The starting design is an antibody Fv set against a mostly helical patch of a STAS domain-containing protein from Adhaeribacter.

Target: MEINTYLKQDHYLISISGDIDSDKLIYLNNNLDKCLEVSTPAILIDCNHLTHVCVAGLRSLLRYQKLFQNQNKVIVLFGLQPKLEAVFFETGLDRFISLASSYNQALNLIRRN

Starting design: VH: QVQLQQSGPELVRPGASVKMSCKASGYTSNLPYVHWVKQRPGQALEWIGMIHTEKGHVTLNQKFRGKATLNVDKSSNTAYMQLSSLTSEDSAVYYCARVGSIPEYWGQGTTLTVSS VL: DIQMTQSPASLSASVGETVTITCRASENVDYALTWYQQKQGKSPQLLVYNAENLAEGVPSRFSGSGSGTQFSLKINSLQPEDFGGYFCQHVFLSPFTFGGGTKLEVK

Backbone model:
């Protein structure tokens, strides 16, 4: 699993590649903690190369969404592959976290206001 | 404000099928899911499944695989549930709910009676 | 499947009393827990979402608490309109199962 980050003017972009397995949770959570520390009003997560998320990883995302919401930050995941997108629908995480098909659609979501 | 209008009560014979509807009025673009719930008299609620109104994804409780079929008509903003091979165990009130992050809206329920 | 164990199944109380209803999840559902009220013959009504957030129009005498596997609904100073059925439901990993329910009756 590889995580790369990019600071933009109105959002923090985080790109996640590979599988989120149980042994990668500390690495994932450390990077999500950094997202809590940035001053941007939005966090965009690029999921185009994300291939798998274990149940504990999904639970971590749910927890951090609450933490971002408490900071009045908007979080948007974009580019989920169809198999993983179906997992988000099955788990109900899309009820809590906004999904977009592309980076441009994610930008449209955070800039409507 | 969103209102959900469910189809009227059904009285059917064992072995038949029934199709019930759940029509939404009002603004629903922030409420992408329709959930279906069963409640037999004096019993707890039982989650049947859900359908994403835009994507068409269906997730069913394994207990209802082969029993329930979920569909949606986007143009009429109406969700449908078909129940097949009916038995007396299927006699219940069936609720639909329209769900997003918040708020939740519930229909009035459809009473199904499977006569002996 | 994640199972919800709700207790008590039946509860008698007087107007003005404070009552607590509990739900336990068989697996960690974090904050993805919902409470409903259901009057006899009526559809469920949302009370609490995300474990502790009151739905719009719900009186402040209701409060939800808990996370992970243990959750409570507290009703302070019961009013006559509070008697009826109460259900929890988790909304993390499908199937989104309900607790067995609590019937709150006037003593």

All structures and outcomes here are computational predictions, and none was measured in an experiment. Numbering is sequential along each chain; binder residues are marked VH or VL, and unmarked residues are the target's.

VL Y31 and VL F92 both lie against a nonpolar surface around L62, while VL V91 touches F96 and VL L93 touches T91. VH K55 and VH H57 rest against F89, and VH Y33 hydrogen-bonds to D94. Salt bridges join VH E104 to R95 and VL E52 to K66.

What happens when CDR-L1 takes two tyrosines, VL D30Y and VL A32Y?

Result: The variant ranks far lower, and the model cannot place it reliably. VL D30 originally lies against R63, and VL A32 just grazes L62 and F96. Lost negative charge or crowding by the rings could be responsible.

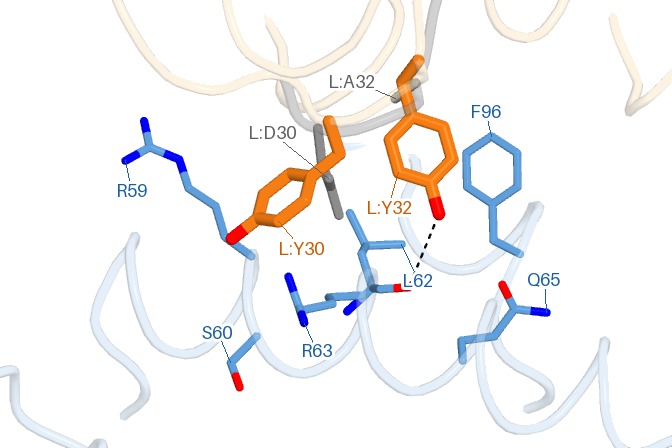
VL D30Y and VL A32Y near R59, L62, R63 and F96, with old side chains gray, new ones orange and target residues blue. Dashes in these pictures mark polar contacts in a single prediction; only those that persist from model to model count as bonds in the text.

How does the design fare with VH E104L in CDR-H3 and VL Y31R in CDR-L1?

Result: A large predicted loss follows, with no dependable pose. Leucine cannot keep the salt bridge from VH E104 to R95, and arginine replaces a ring that touches L62, K66 and F96. Either change could be costly.

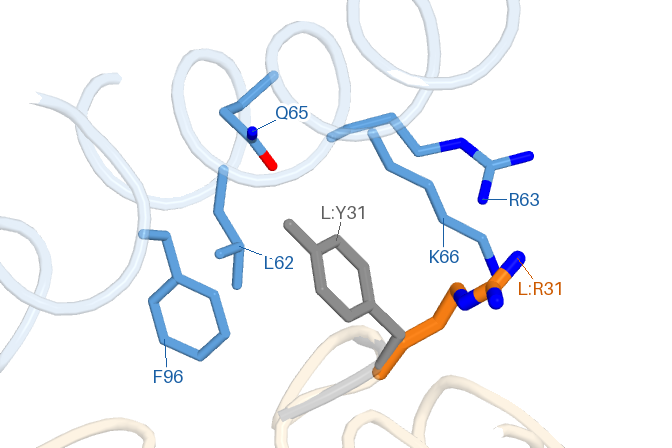
VL Y31R, laid onto the earlier pose, beside L62, Q65, K66 and F96.

What if VL D30Y is paired with VL F96D in CDR-L3?

Result: The calculation strongly disfavors the pair and leaves its placement uncertain. Besides removing the acid beside R63, it puts a charge where VL F96 meets T91. Burying aspartate is generally expensive, though its share of the loss is unknown.

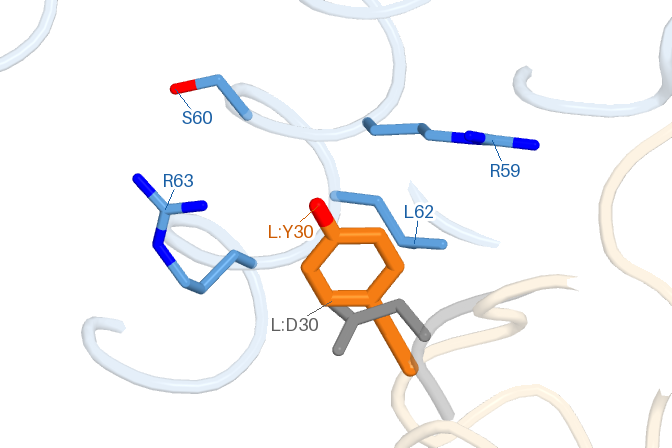
VL D30Y with R59, S60, L62 and R63.

What do VL F92K and VL L93Q do in CDR-L3?

Result: They are expected to hurt badly, and no clear binding arrangement emerges. VL F92 normally covers L58, R59 and L62, with VL L93 against T91. Polar replacements probably suit this surface poorly, and lysine may also repel R59.

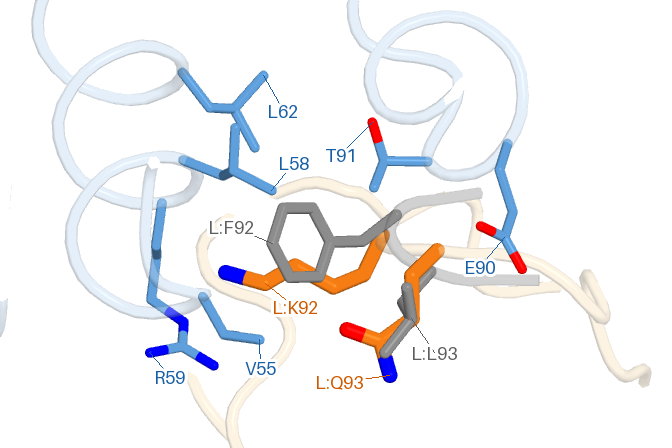
VL F92K and VL L93Q, laid onto the earlier pose, near L58, R59, L62 and T91.

Where does VL N28D in CDR-L1, combined with VL F92P, rank?

Result: It ranks far below the best design so far, without a trustworthy pose. The hydrogen bond from VL N28 to R59 uses backbone, which aspartate could still offer. Proline removes the ring over L58 and L62 and constrains the loop, making it the likelier cause.

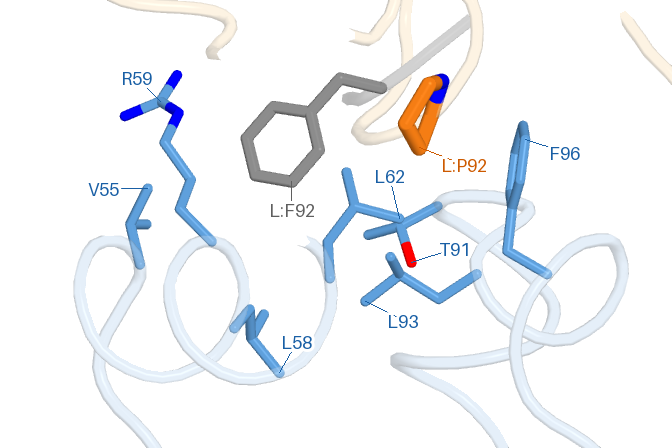
VL F92P beside L58, R59 and L62.

What is the effect of VH G100M in CDR-H3 together with VL D30P?

Result: The ranking is essentially unchanged, so the starting design stays. VH M100 touches D94 in place of glycine's backbone hydrogen bond to R95. VL P30 contacts R59 and L62 instead of R63, VL E27 gains a salt bridge to R59, and VL A32 settles against F96. These exchanges may roughly cancel.

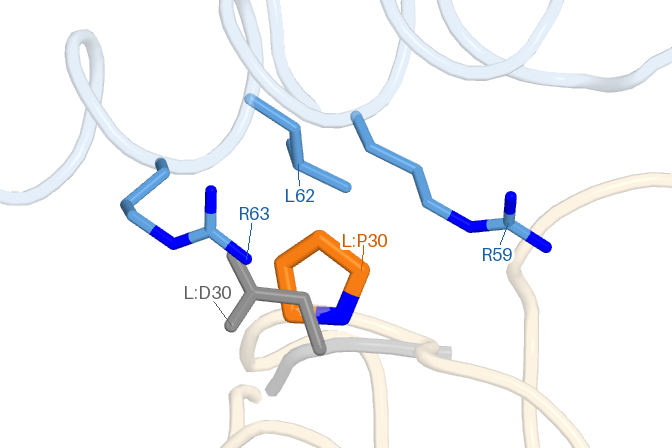
VL D30P with R59, L62 and R63.

How does VL Y31R fare alone?

Result: The predicted loss is large, and the pose becomes uncertain. Tyrosine lies against L62, K66 and F96 while hydrogen-bonding to Q65 and the backbone of L62. Arginine probably fits less well and brings positive charge near K66. This substitution could by itself account for the earlier loss alongside VH E104L.

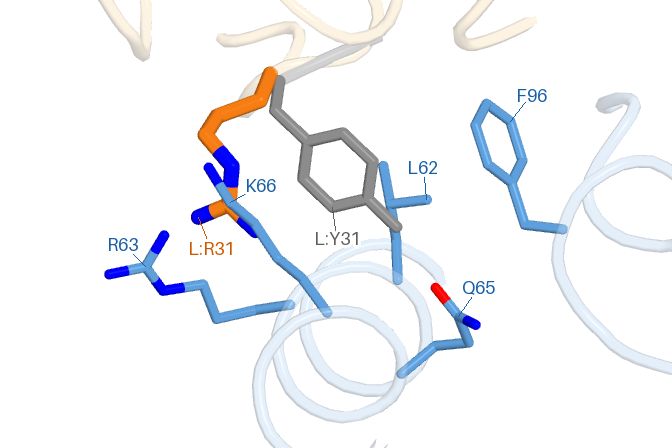
VL Y31R, overlaid on the earlier pose, with L62, R63, K66 and F96.

What follows from VL L93V?

Result: The variant ranks far lower and cannot be positioned with confidence. Valine is nonpolar too, but it is shorter and branches closer to the backbone. It may miss leucine's contact with T91 or alter the loop's shape.

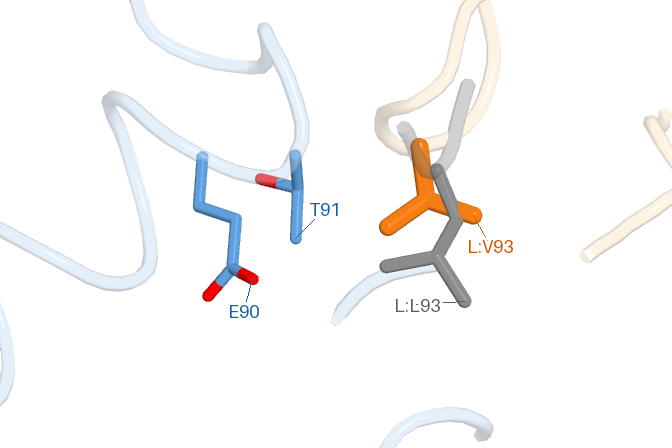
VL L93V, laid onto the earlier pose, next to E90 and T91.

What about VH G100H with VL T34S in CDR-L1?

Result: The pair is heavily disfavored, with no settled pose. VH G100 bonds to R95 through its backbone, and VL T34 has no steady target contact. Since the methionine variant held its rank, glycine does not seem essential, and the contacts leave this loss unexplained.

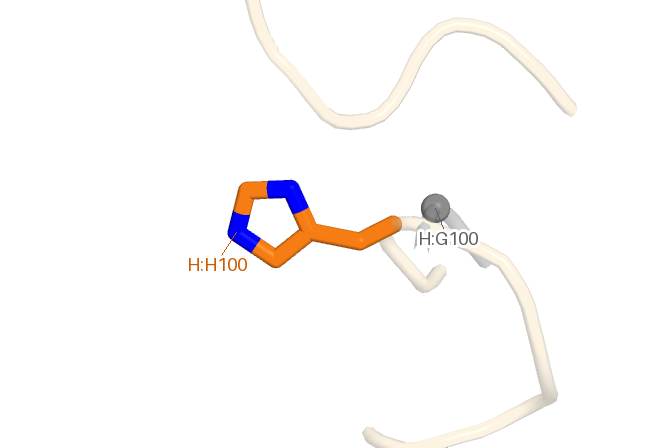
VH G100H, laid onto the earlier pose, with no target residue close enough to draw.

How does the model respond to VL A32G?

Result: It predicts a large loss and finds no reliable placement. Alanine only brushes L62 and F96, so the contacts explain little. Its methyl group may steady the loop carrying VL Y31, which glycine would loosen.

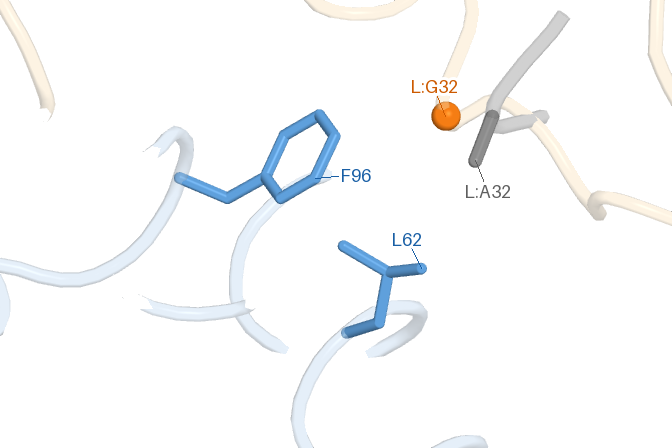
VL A32G near L62 and F96.

What comes of VL N28M plus VL L93Y?

Result: This combination is expected to hurt greatly, and its pose is unresolved. Methionine replaces the polar residue beside R59, and tyrosine puts a bulky ring where leucine meets T91. Together with the valine result, this suggests a need for leucine's shape, though VL N28M may contribute.

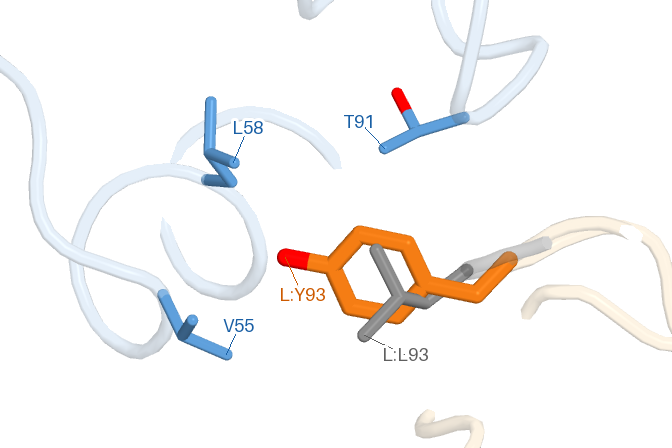
VL L93Y with V55, L58 and T91.

What does VL F92W do?

Result: It brings a large predicted gain and becomes the best design so far. Tryptophan keeps the contacts with L58, R59 and L62 and also reaches T91 and L93, plausibly covering the nonpolar patch more fully.

Elsewhere, VH Y33 and VH M50 meet F89, while VH K55 leaves it for a salt bridge with E85. The hydrogen bonds from VH G100 to R95 and VL Y31 to Q65 disappear. The benefit may therefore involve a shift across the interface.

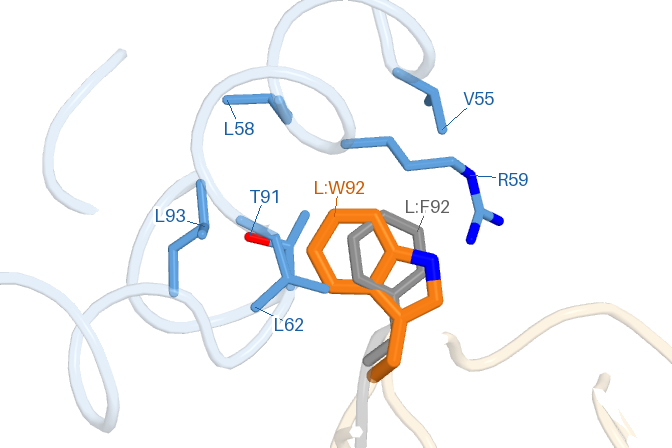
VL F92W among L58, R59, L62, T91 and L93.

With VL W92 in place, what does VL D30E change?

Result: The calculation finds no real difference, and the substitution is not kept. In this background, both acids form salt bridges with R59 and R63, so extra length seems to add little. Glutamate makes less close contact with R63, while VL N28 loosens against R59 and VL Y31 loses its contacts with L62.

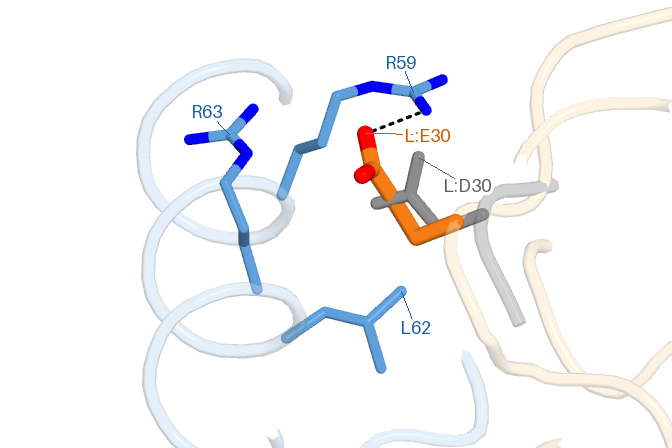
VL D30E beside R59, L62 and R63.

What happens when VL N28E is combined with the reversion VL W92F?

Result: The variant ranks higher, and both substitutions are carried forward. VL E28 keeps the backbone hydrogen bond to R59, though it nestles less closely. Phenylalanine now reaches the same residues as tryptophan, so that coverage does not require the larger ring.

VL E27 gains a salt bridge to R59 as VL D30 loses one. VH K55 regains F89, while VH M50 leaves it and VL V91 leaves R95. Added negative charge near R59 may help, but neither substitution is isolated.

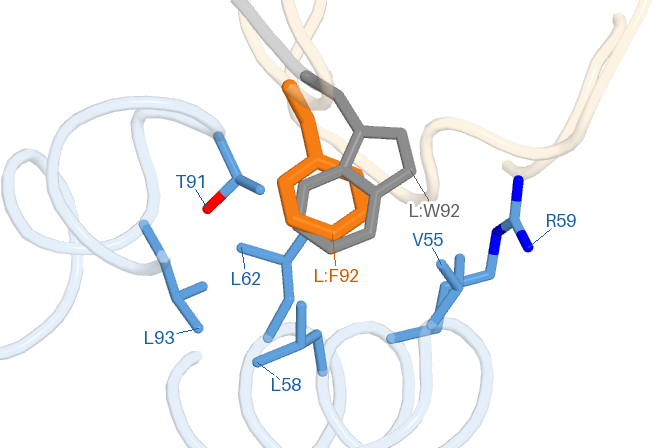
VL W92F with L58, R59, L62, T91 and L93.

How do VH V99D in CDR-H3 and VL E28Y compare with that design?

Result: They give a predicted loss and are dropped. VH D99 turns valine's contact with R95 into a salt bridge, and VL Y28 retains the backbone bond to R59. The new ion pair may not repay the cost of taking aspartate out of water, or the acid near R59 may be missed.

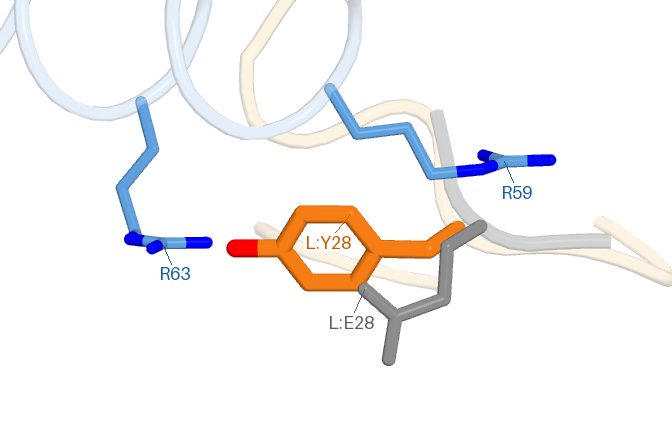
VL E28Y near R59 and R63.

What is the outcome of VH H57L in CDR-H2 together with VL D30E?

Result: The calculation favors the pair, and both are kept. Leucine takes over histidine's contact with F89, offering the ring a fully nonpolar partner. VL E30 lies against R59 and L62, where aspartate touched L62 and R63.

VH M50 returns to F89, VH K55 moves off it and closer to E85, and VH Y33 adds a hydrogen bond to the backbone of D94. VL E27 loses its salt bridge. VL D30E was neutral earlier, which hints at a role for leucine, but that was a different background.

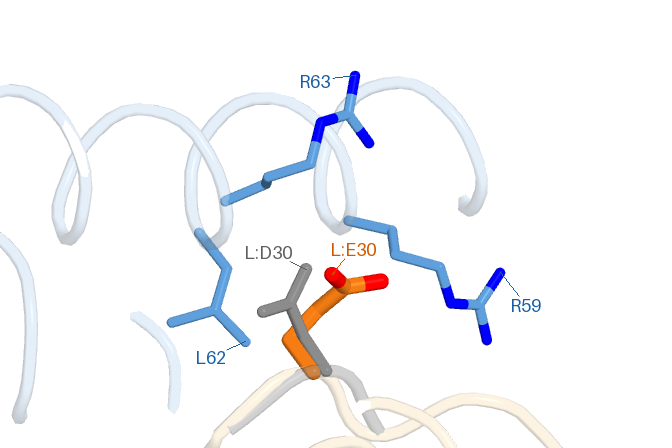
VL D30E with R59, L62 and R63.

The best design overall carries VH H57L, VL N28E and VL D30E. It ranks far above the start, with a confidently predicted interface.

Final design: VH: QVQLQQSGPELVRPGASVKMSCKASGYTSNLPYVHWVKQRPGQALEWIGMIHTEKGLVTLNQKFRGKATLNVDKSSNTAYMQLSSLTSEDSAVYYCARVGSIPEYWGQGTTLTVSS VL: DIQMTQSPASLSASVGETVTITCRASEEVEYALTWYQQKQGKSPQLLVYNAENLAEGVPSRFSGSGSGTQFSLKINSLQPEDFGGYFCQHVFLSPFTFGGGTKLEVK

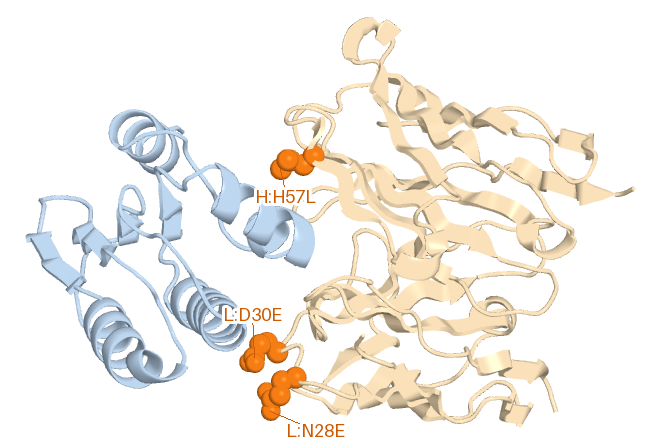
The whole final complex, target pale blue and binder pale orange, with side chains that differ from the start as orange spheres.

For this target, the predictions favor a nonpolar core around L58, L62, T91 and F96: tyrosine at VL 31, alanine at VL 32, phenylalanine or tryptophan at VL 92, and leucine at VL 93. F89 anchors a second patch, surrounded by VH Y33, VH M50, VH H52, VH L57 and VH T59.

Around these, the favored design matches charges, with VH E104 at R95, VL E52 at K66 and VH K55 at E85. Glutamates at VL 28 and VL 30 sit beside R59, though their individual benefit is unproven.

The clearest substitutions to avoid are VL Y31R, VL A32G and VL L93V, each a large predicted loss alone. Lysine or proline at VL 92, tyrosine at VL 30 and aspartate at VL 96 are disfavored only on evidence from pairs. An added salt bridge, as with VH D99, does not guarantee a predicted gain.